# Editing a nanobody against Rpo5

The target is the DNA-directed RNA polymerase subunit Rpo5 from Candidatus Aenigmatarchaeota archaeon, and the binder is a 117-residue nanobody. Every structure and outcome here is a computational prediction, not a measurement.

Target sequence: MPKAKEKDEEKKQVDIFGSGLVPKHEIMSGDEKASLLEILNISHRQLPRIKEDDPVVKVLGAKKGDVLRITRRSPIGTDSYYYRVVV

Starting design: QVQLVESGGGLVQSGDSLRLSCTASGRKIDFMDMGWYRQAPGKRRELVADITSPGSTNYADSVKGRFTISRDNTKDTVYLQMNSLKPEDTAVYYCNANNHVLEENYWGKGTQVTVSS

Computed backbone of the complex, before any changes:
């Protein structure tokens, strides 16, 4: 993959997610991440992991330590949230 | 460890209403998908209603328009309002919690609902 600028990564991210083959991934803000960990009373090490070299992580520009929120839509159209920490 | 305790079941007549509650202990439910399932004697356990952490709801066709699922995260409680009950709603009702943060799934012990004609 070429080293595109941030604006190109945003456009590519939309194209990938628009295919319907990859669930939506979003980088949680520092405040959102802290709230997740605090409300659940856990450390980031208790989160499921996604590798830094994962194509979705690269497209998002996510770094080690970032927490991704993944929106999966069921066949009947309901949304659920899943979480991964970049390692 | 999460424990789920259901309450509000009982014996009622056709056409009556009941409200089931499921209270979680051990962990906040804010990031969990919560659901109600039921199992009648000799039948498979089936989904009745669920509500995801972002608030999406889903209902079995047999209960649409009669049952409403809701959640109160401040009380760590999920509810099932059951209106216009029918004898075929008779079952043990189970609470389910799916913790997608920790990839864990929990079940309550169930509460009996019996609807007489």
């Amino acid at each position: 993959m070429p080293k595109a600028k941030e604006k190109d990564e945003e456009k590519k991210q939309v194209d990938i997610f628009g295919s319907g083959l990859v669930p939506k991934h979003e980088i949680m803000s520092g405040d959102e991440k802290a709230s997740l960990l605090e409300i659940l009373n856990i450390s980031h090490r208790q989160l499921p992991r996604i590798k830094e070299d994962d194509p979705v992580v690269k497209v998002l520009g996510a770094k080690k330590g970032d927490v991704l929120r993944i929106t999966r839509r069921s066949p009947i159209g309901t949304d659920s949230y899943y979480y991964r920490v970049v390692v | 460890q999460v424990q789920l305790v259901e309450s509000g079941g009982g014996l009622v007549q056709s056409g009556d209403s009941l409200r089931l509650s499921c209270t979680a202990s051990g962990r906040k439910i804010d990031f969990m998908d919560m659901g109600w399932y039921r199992q009648a004697p000799g039948k498979r356990r089936e989904l009745v209603a669920d509500i995801t952490s972002p608030g999406s709801t889903n209902y079995a066709d047999s209960v649409k328009g009669r049952f409403t699922i809701s959640r109160d995260n401040t009380k760590d409680t999920v509810y099932l309002q059951m209106n216009s009950l029918k004898p075929e709603d008779t079952a043990v009702y189970y609470c389910n919690a799916n913790n997608h943060v920790l990839e864990e799934n929990y079940w309550g012990k169930g509460t009996q609902v019996t609807v007489s004609s």

Numbering is sequential along each chain and follows no antibody scheme.

The nanobody spans a helical patch and a stretch of strand on the target. In CDR1, F31 sits among target L36, I39, L40 and Y83, while K28 and D30 touch I39. Binder R27 hydrogen-bonds to the backbone of target L40, and binder D33 to target S80. CDR2 follows the strand: T52 and S56 hydrogen-bond to the target's D79 backbone, P54 lies against D79, S80 and Y81, and N58 meets I76. In CDR3, H100 touches target Y82, V101 touches L40 and Y83, and L102 touches I42.

Each trial edits the binder and is compared with the parent, the best design so far.

## 1. N99L

N99L, in CDR3, is computed to be favorable. The asparagine has no consistent contact, whereas the leucine rests against target L40, which binder R27 and V101 no longer pack against. A nonpolar side chain plausibly covers this helix leucine better than an amide can. The edit enters the parent.

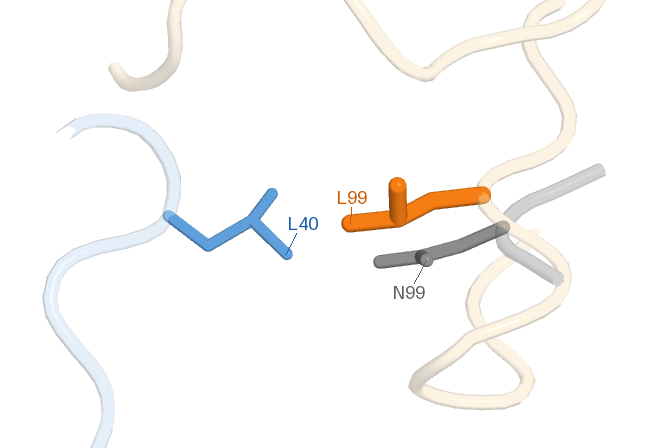
N99L beside target L40, with the old side chain gray, the new one orange and target residues blue. Throughout, dashed lines are the polar contacts of just the one model drawn; the description keeps to bonds found in a majority of the models.

## 2. D50T

The CDR2 edit D50T is also computed to be favorable. Neither residue steadily touches the target, so contacts do not explain the gain. Removing a negative charge or supporting the binder's own strand might help. The parent now carries N99L+D50T.

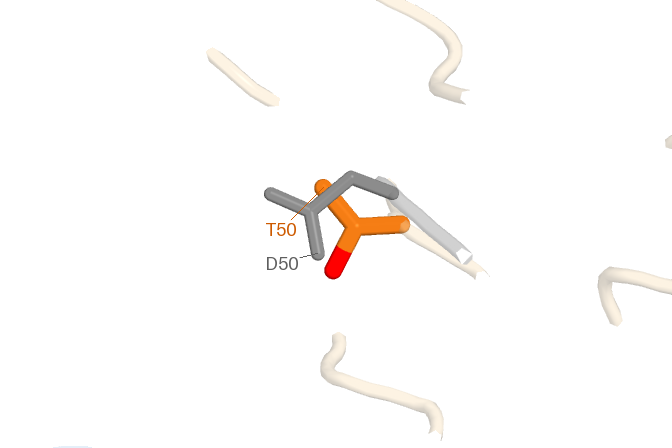
D50T, with no target residue close enough to draw.

## 3. D30N

D30N is computed to be essentially neutral. Either side chain at this CDR1 position leans on target I39, suggesting that the charge matters little to the contact. The parent keeps D30.

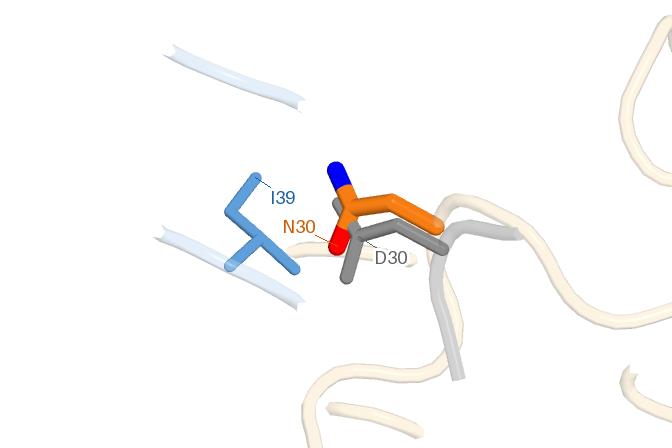
D30N next to target I39.

## 4. T52L+S56Q

Together, T52L+S56Q are computed to be strongly unfavorable. In the parent, both CDR2 residues hydrogen-bond to the target's D79 backbone, and S56 also lies against T78 and D79. The variant cannot be placed reliably on the target. Replacing both short hydroxyl side chains may undo the fit along the strand, but neither edit can be blamed alone. Both are dropped.

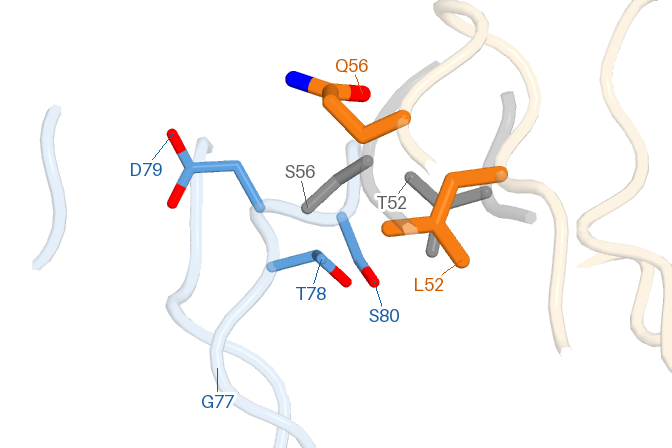
T52L+S56Q near target G77, T78, D79 and S80.

## 5. P54L

P54L is computed to be highly unfavorable and is discarded. The parent's proline sits against target S80 and Y81, while the leucine variant has no dependable pose. The proline ring may hold the CDR2 turn in a shape that matches the strand.

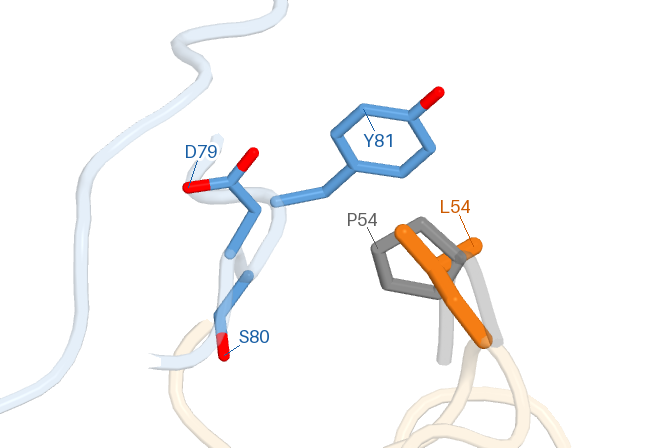
P54L by target D79, S80 and Y81.

## 6. L102I

Though conservative, L102I is computed to be strongly unfavorable. The CDR3 leucine rests on target I42, but isoleucine only grazes I42 and Q46. Binder V101 regains target L40 without making up the loss. Branching nearer the backbone probably puts the nonpolar bulk in the wrong place, and L102 stays.

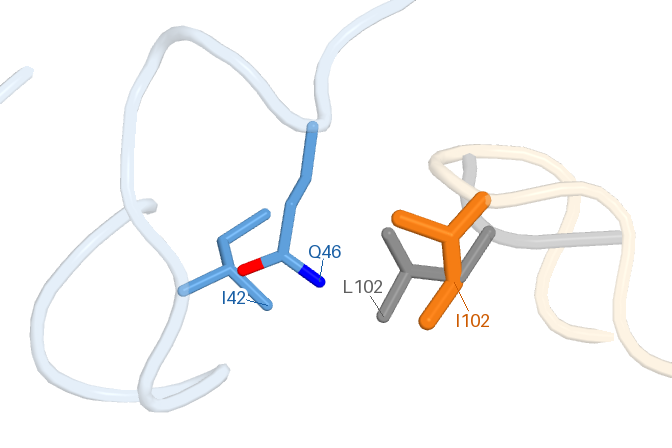
L102I near target I42 and Q46.

## 7. V101I

V101I is computed to be unfavorable. The CDR3 valine touches target Y83, and isoleucine keeps that contact while adding L40. The contacts do not account for the decline, and touching more of the target evidently guarantees nothing. The parent is unchanged.

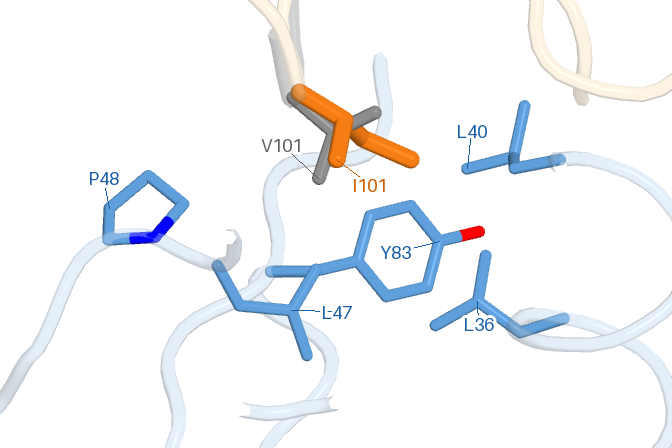
V101I among target L36, L40, L47, P48 and Y83.

## 8. T52Q

On its own, T52Q is computed to be unfavorable. Glutamine touches target T78 and D79, but trades threonine's hydrogen bond to the D79 backbone for one to S80. Binder S56 also stops packing against D79. The longer side chain seems to be an imperfect substitute for a short-range backbone bond, so T52 remains.

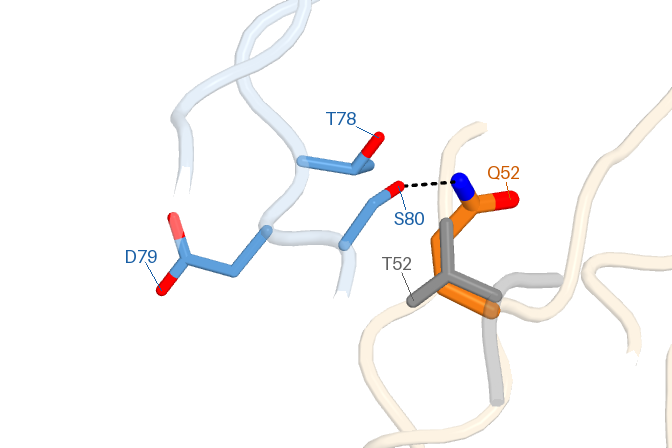
T52Q beside target T78, D79 and S80.

## 9. H100P

The CDR3 edit H100P is computed to be unfavorable and is not kept. Proline still meets target Y82, as histidine does, and binder V101 picks up L40. No lost contact explains the result. Proline may constrain the loop awkwardly or suit the tyrosine less well than a flat aromatic ring.

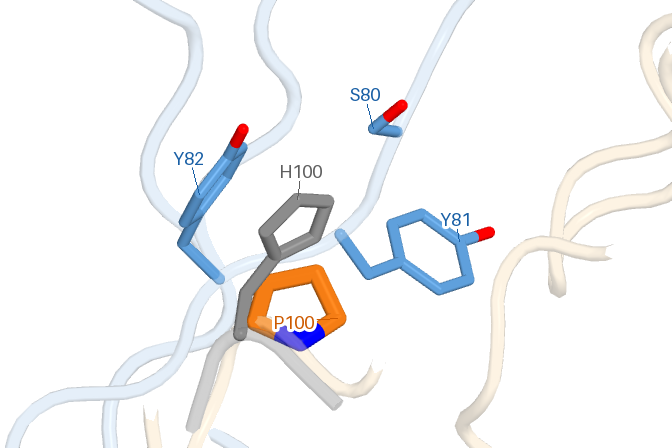
H100P by target S80, Y81 and Y82.

## 10. F31P

F31P is computed to be very unfavorable. The CDR1 phenylalanine reaches target L36, I39, L40 and Y83, whereas proline reaches only I39. Binder V101 gains L40, but much of the hydrophobic patch is likely left uncovered. The parent retains F31.

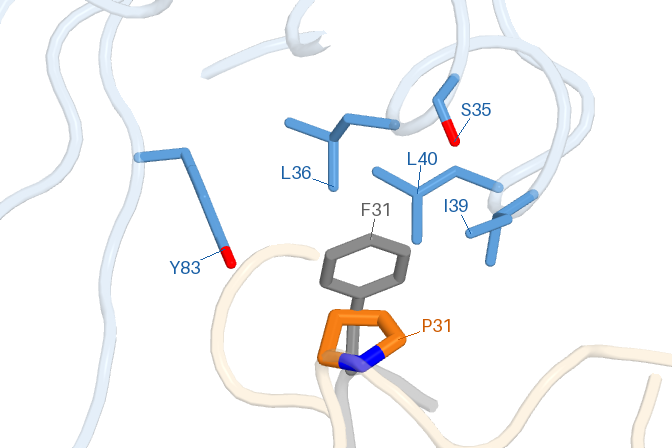
F31P facing target S35, L36, I39, L40 and Y83.

## 11. F31R

F31R is likewise computed to be strongly unfavorable and is set aside. With arginine replacing the ring that covers target L36, I39, L40 and Y83, no trustworthy pose emerges. Arginine has the length that proline lacks, but it is charged, so this patch appears to need bulk that is also nonpolar.

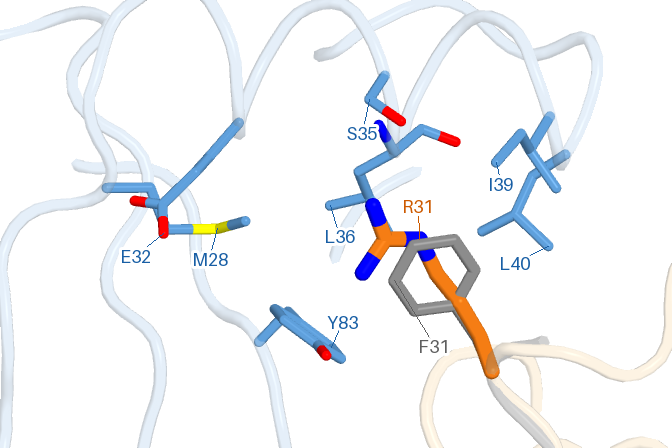
F31R laid onto the parent's pose, near target L36, I39, L40 and Y83.

## 12. S56Y+V101L

The pair S56Y+V101L is computed to be highly unfavorable. In CDR2, tyrosine stays against target T78 and D79 but loses serine's hydrogen bond to the D79 backbone. In CDR3, leucine extends valine's Y83 contact to target L36, L40 and L47. A cost at position 56 could be masking better packing at 101, but the effects cannot be separated. Neither edit is kept.

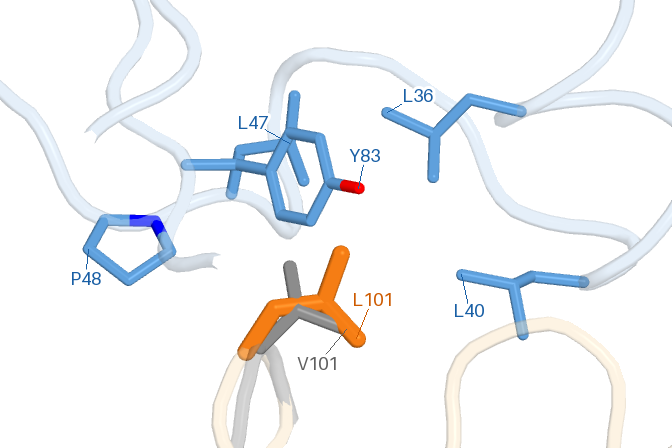
V101L among target L36, L40, L47, P48 and Y83.

## 13. T52V

T52V is computed to be strongly unfavorable. Valine resembles threonine in shape but has no hydroxyl, and it gives up both the bond and the packing with target D79, touching T78 instead. Binder P54 loses target S80, and binder S56 loses T78 and its own D79 backbone bond. The threonine hydroxyl seems to position the whole loop, which may be why polar glutamine costs less than valine. T52 stays.

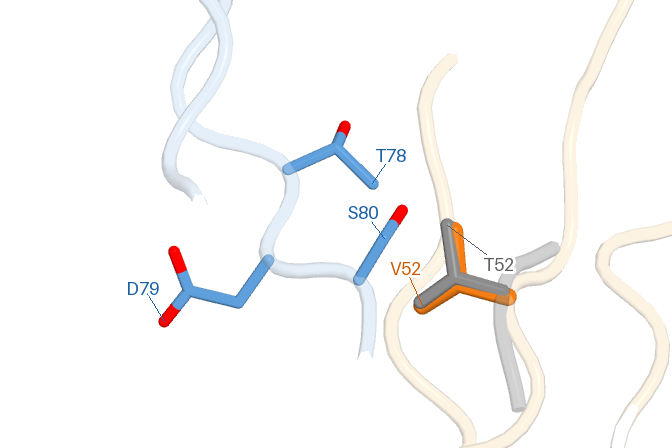
T52V beside target T78, D79 and S80.

## 14. P54S

P54S is computed to be very unfavorable, and the parent stands. Where proline lies against target S80 and Y81, serine leaves the complex without a reliable arrangement. With both a larger and a smaller replacement faring badly, the ring's shape and rigidity look more important than size.

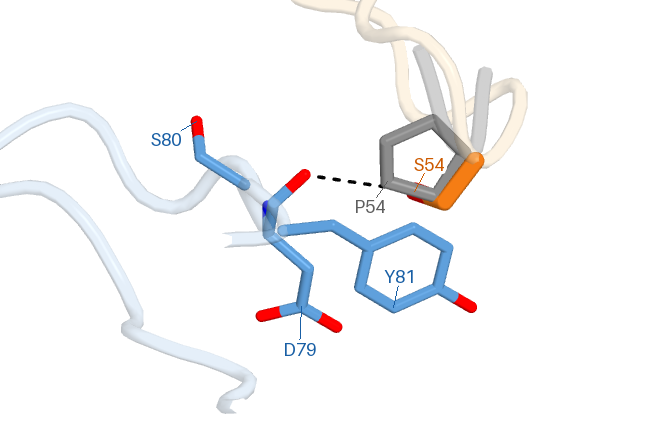
P54S by target D79, S80 and Y81.

## 15. S56H

S56H is computed to be strongly unfavorable. Histidine preserves serine's contacts with target T78 and D79, including the backbone hydrogen bond, though binder P54 loses target S80. That small shift hardly explains so large a decline. Every variant with a bigger residue at 56 fares badly, so crowding is a possible cause. S56 is retained.

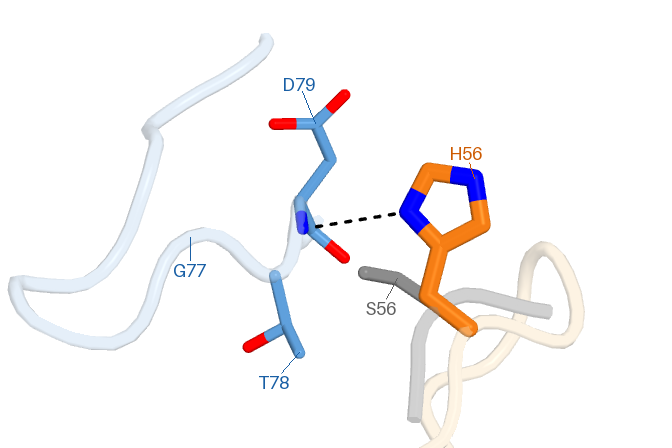
S56H near target G77, T78 and D79.

## 16. N58Y+V101F

N58Y+V101F is computed to be favorable. In CDR2, tyrosine keeps asparagine's contact with target I76 and offers it a broader nonpolar face. In CDR3, phenylalanine expands valine's Y83 contact to target L40, L47 and Y82 as well. A flat ring may suit this mixed leucine and tyrosine surface better than isoleucine does, although neither edit is tested alone. Both are carried forward.

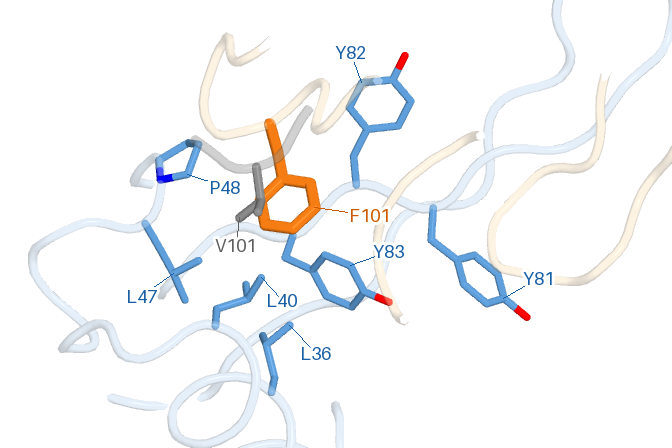
V101F among target L36, L40, L47, Y82 and Y83.

## The resulting design

The best design carries D50T+N58Y+N99L+V101F. It is computed to be much more favorable than the start, and its interface is predicted with confidence.

Final design: QVQLVESGGGLVQSGDSLRLSCTASGRKIDFMDMGWYRQAPGKRRELVATITSPGSTYYADSVKGRFTISRDNTKDTVYLQMNSLKPEDTAVYYCNANLHFLEENYWGKGTQVTVSS

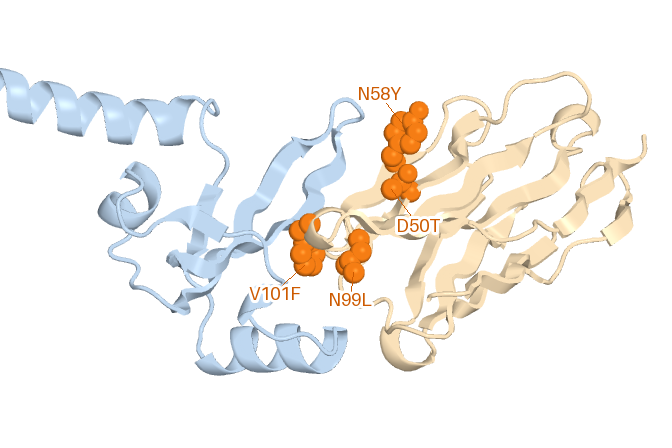
The final complex, with the target pale blue, the binder pale orange and side chains that differ from the start as orange spheres.

## What this target wants from a binder

The predictions favor nonpolar coverage of the target's helical patch and neighboring tyrosines. Binder F31 supplies a large ring over L36, I39, L40 and Y83, while binder L99 covers L40 and L102 suits I42. Histidine is preferred to proline against target Y82. Aromatics at binder 58 and 101 are favored as a pair, and threonine at 50 helps without direct contact.

Along the target's strand, the predictions favor short hydroxyl side chains at binder 52 and 56, bonded to the D79 backbone, with proline at 54 between them. They disfavor enlarging these residues, removing the hydroxyl at 52, replacing P54, putting proline or arginine at 31, and using isoleucine at 101 or 102.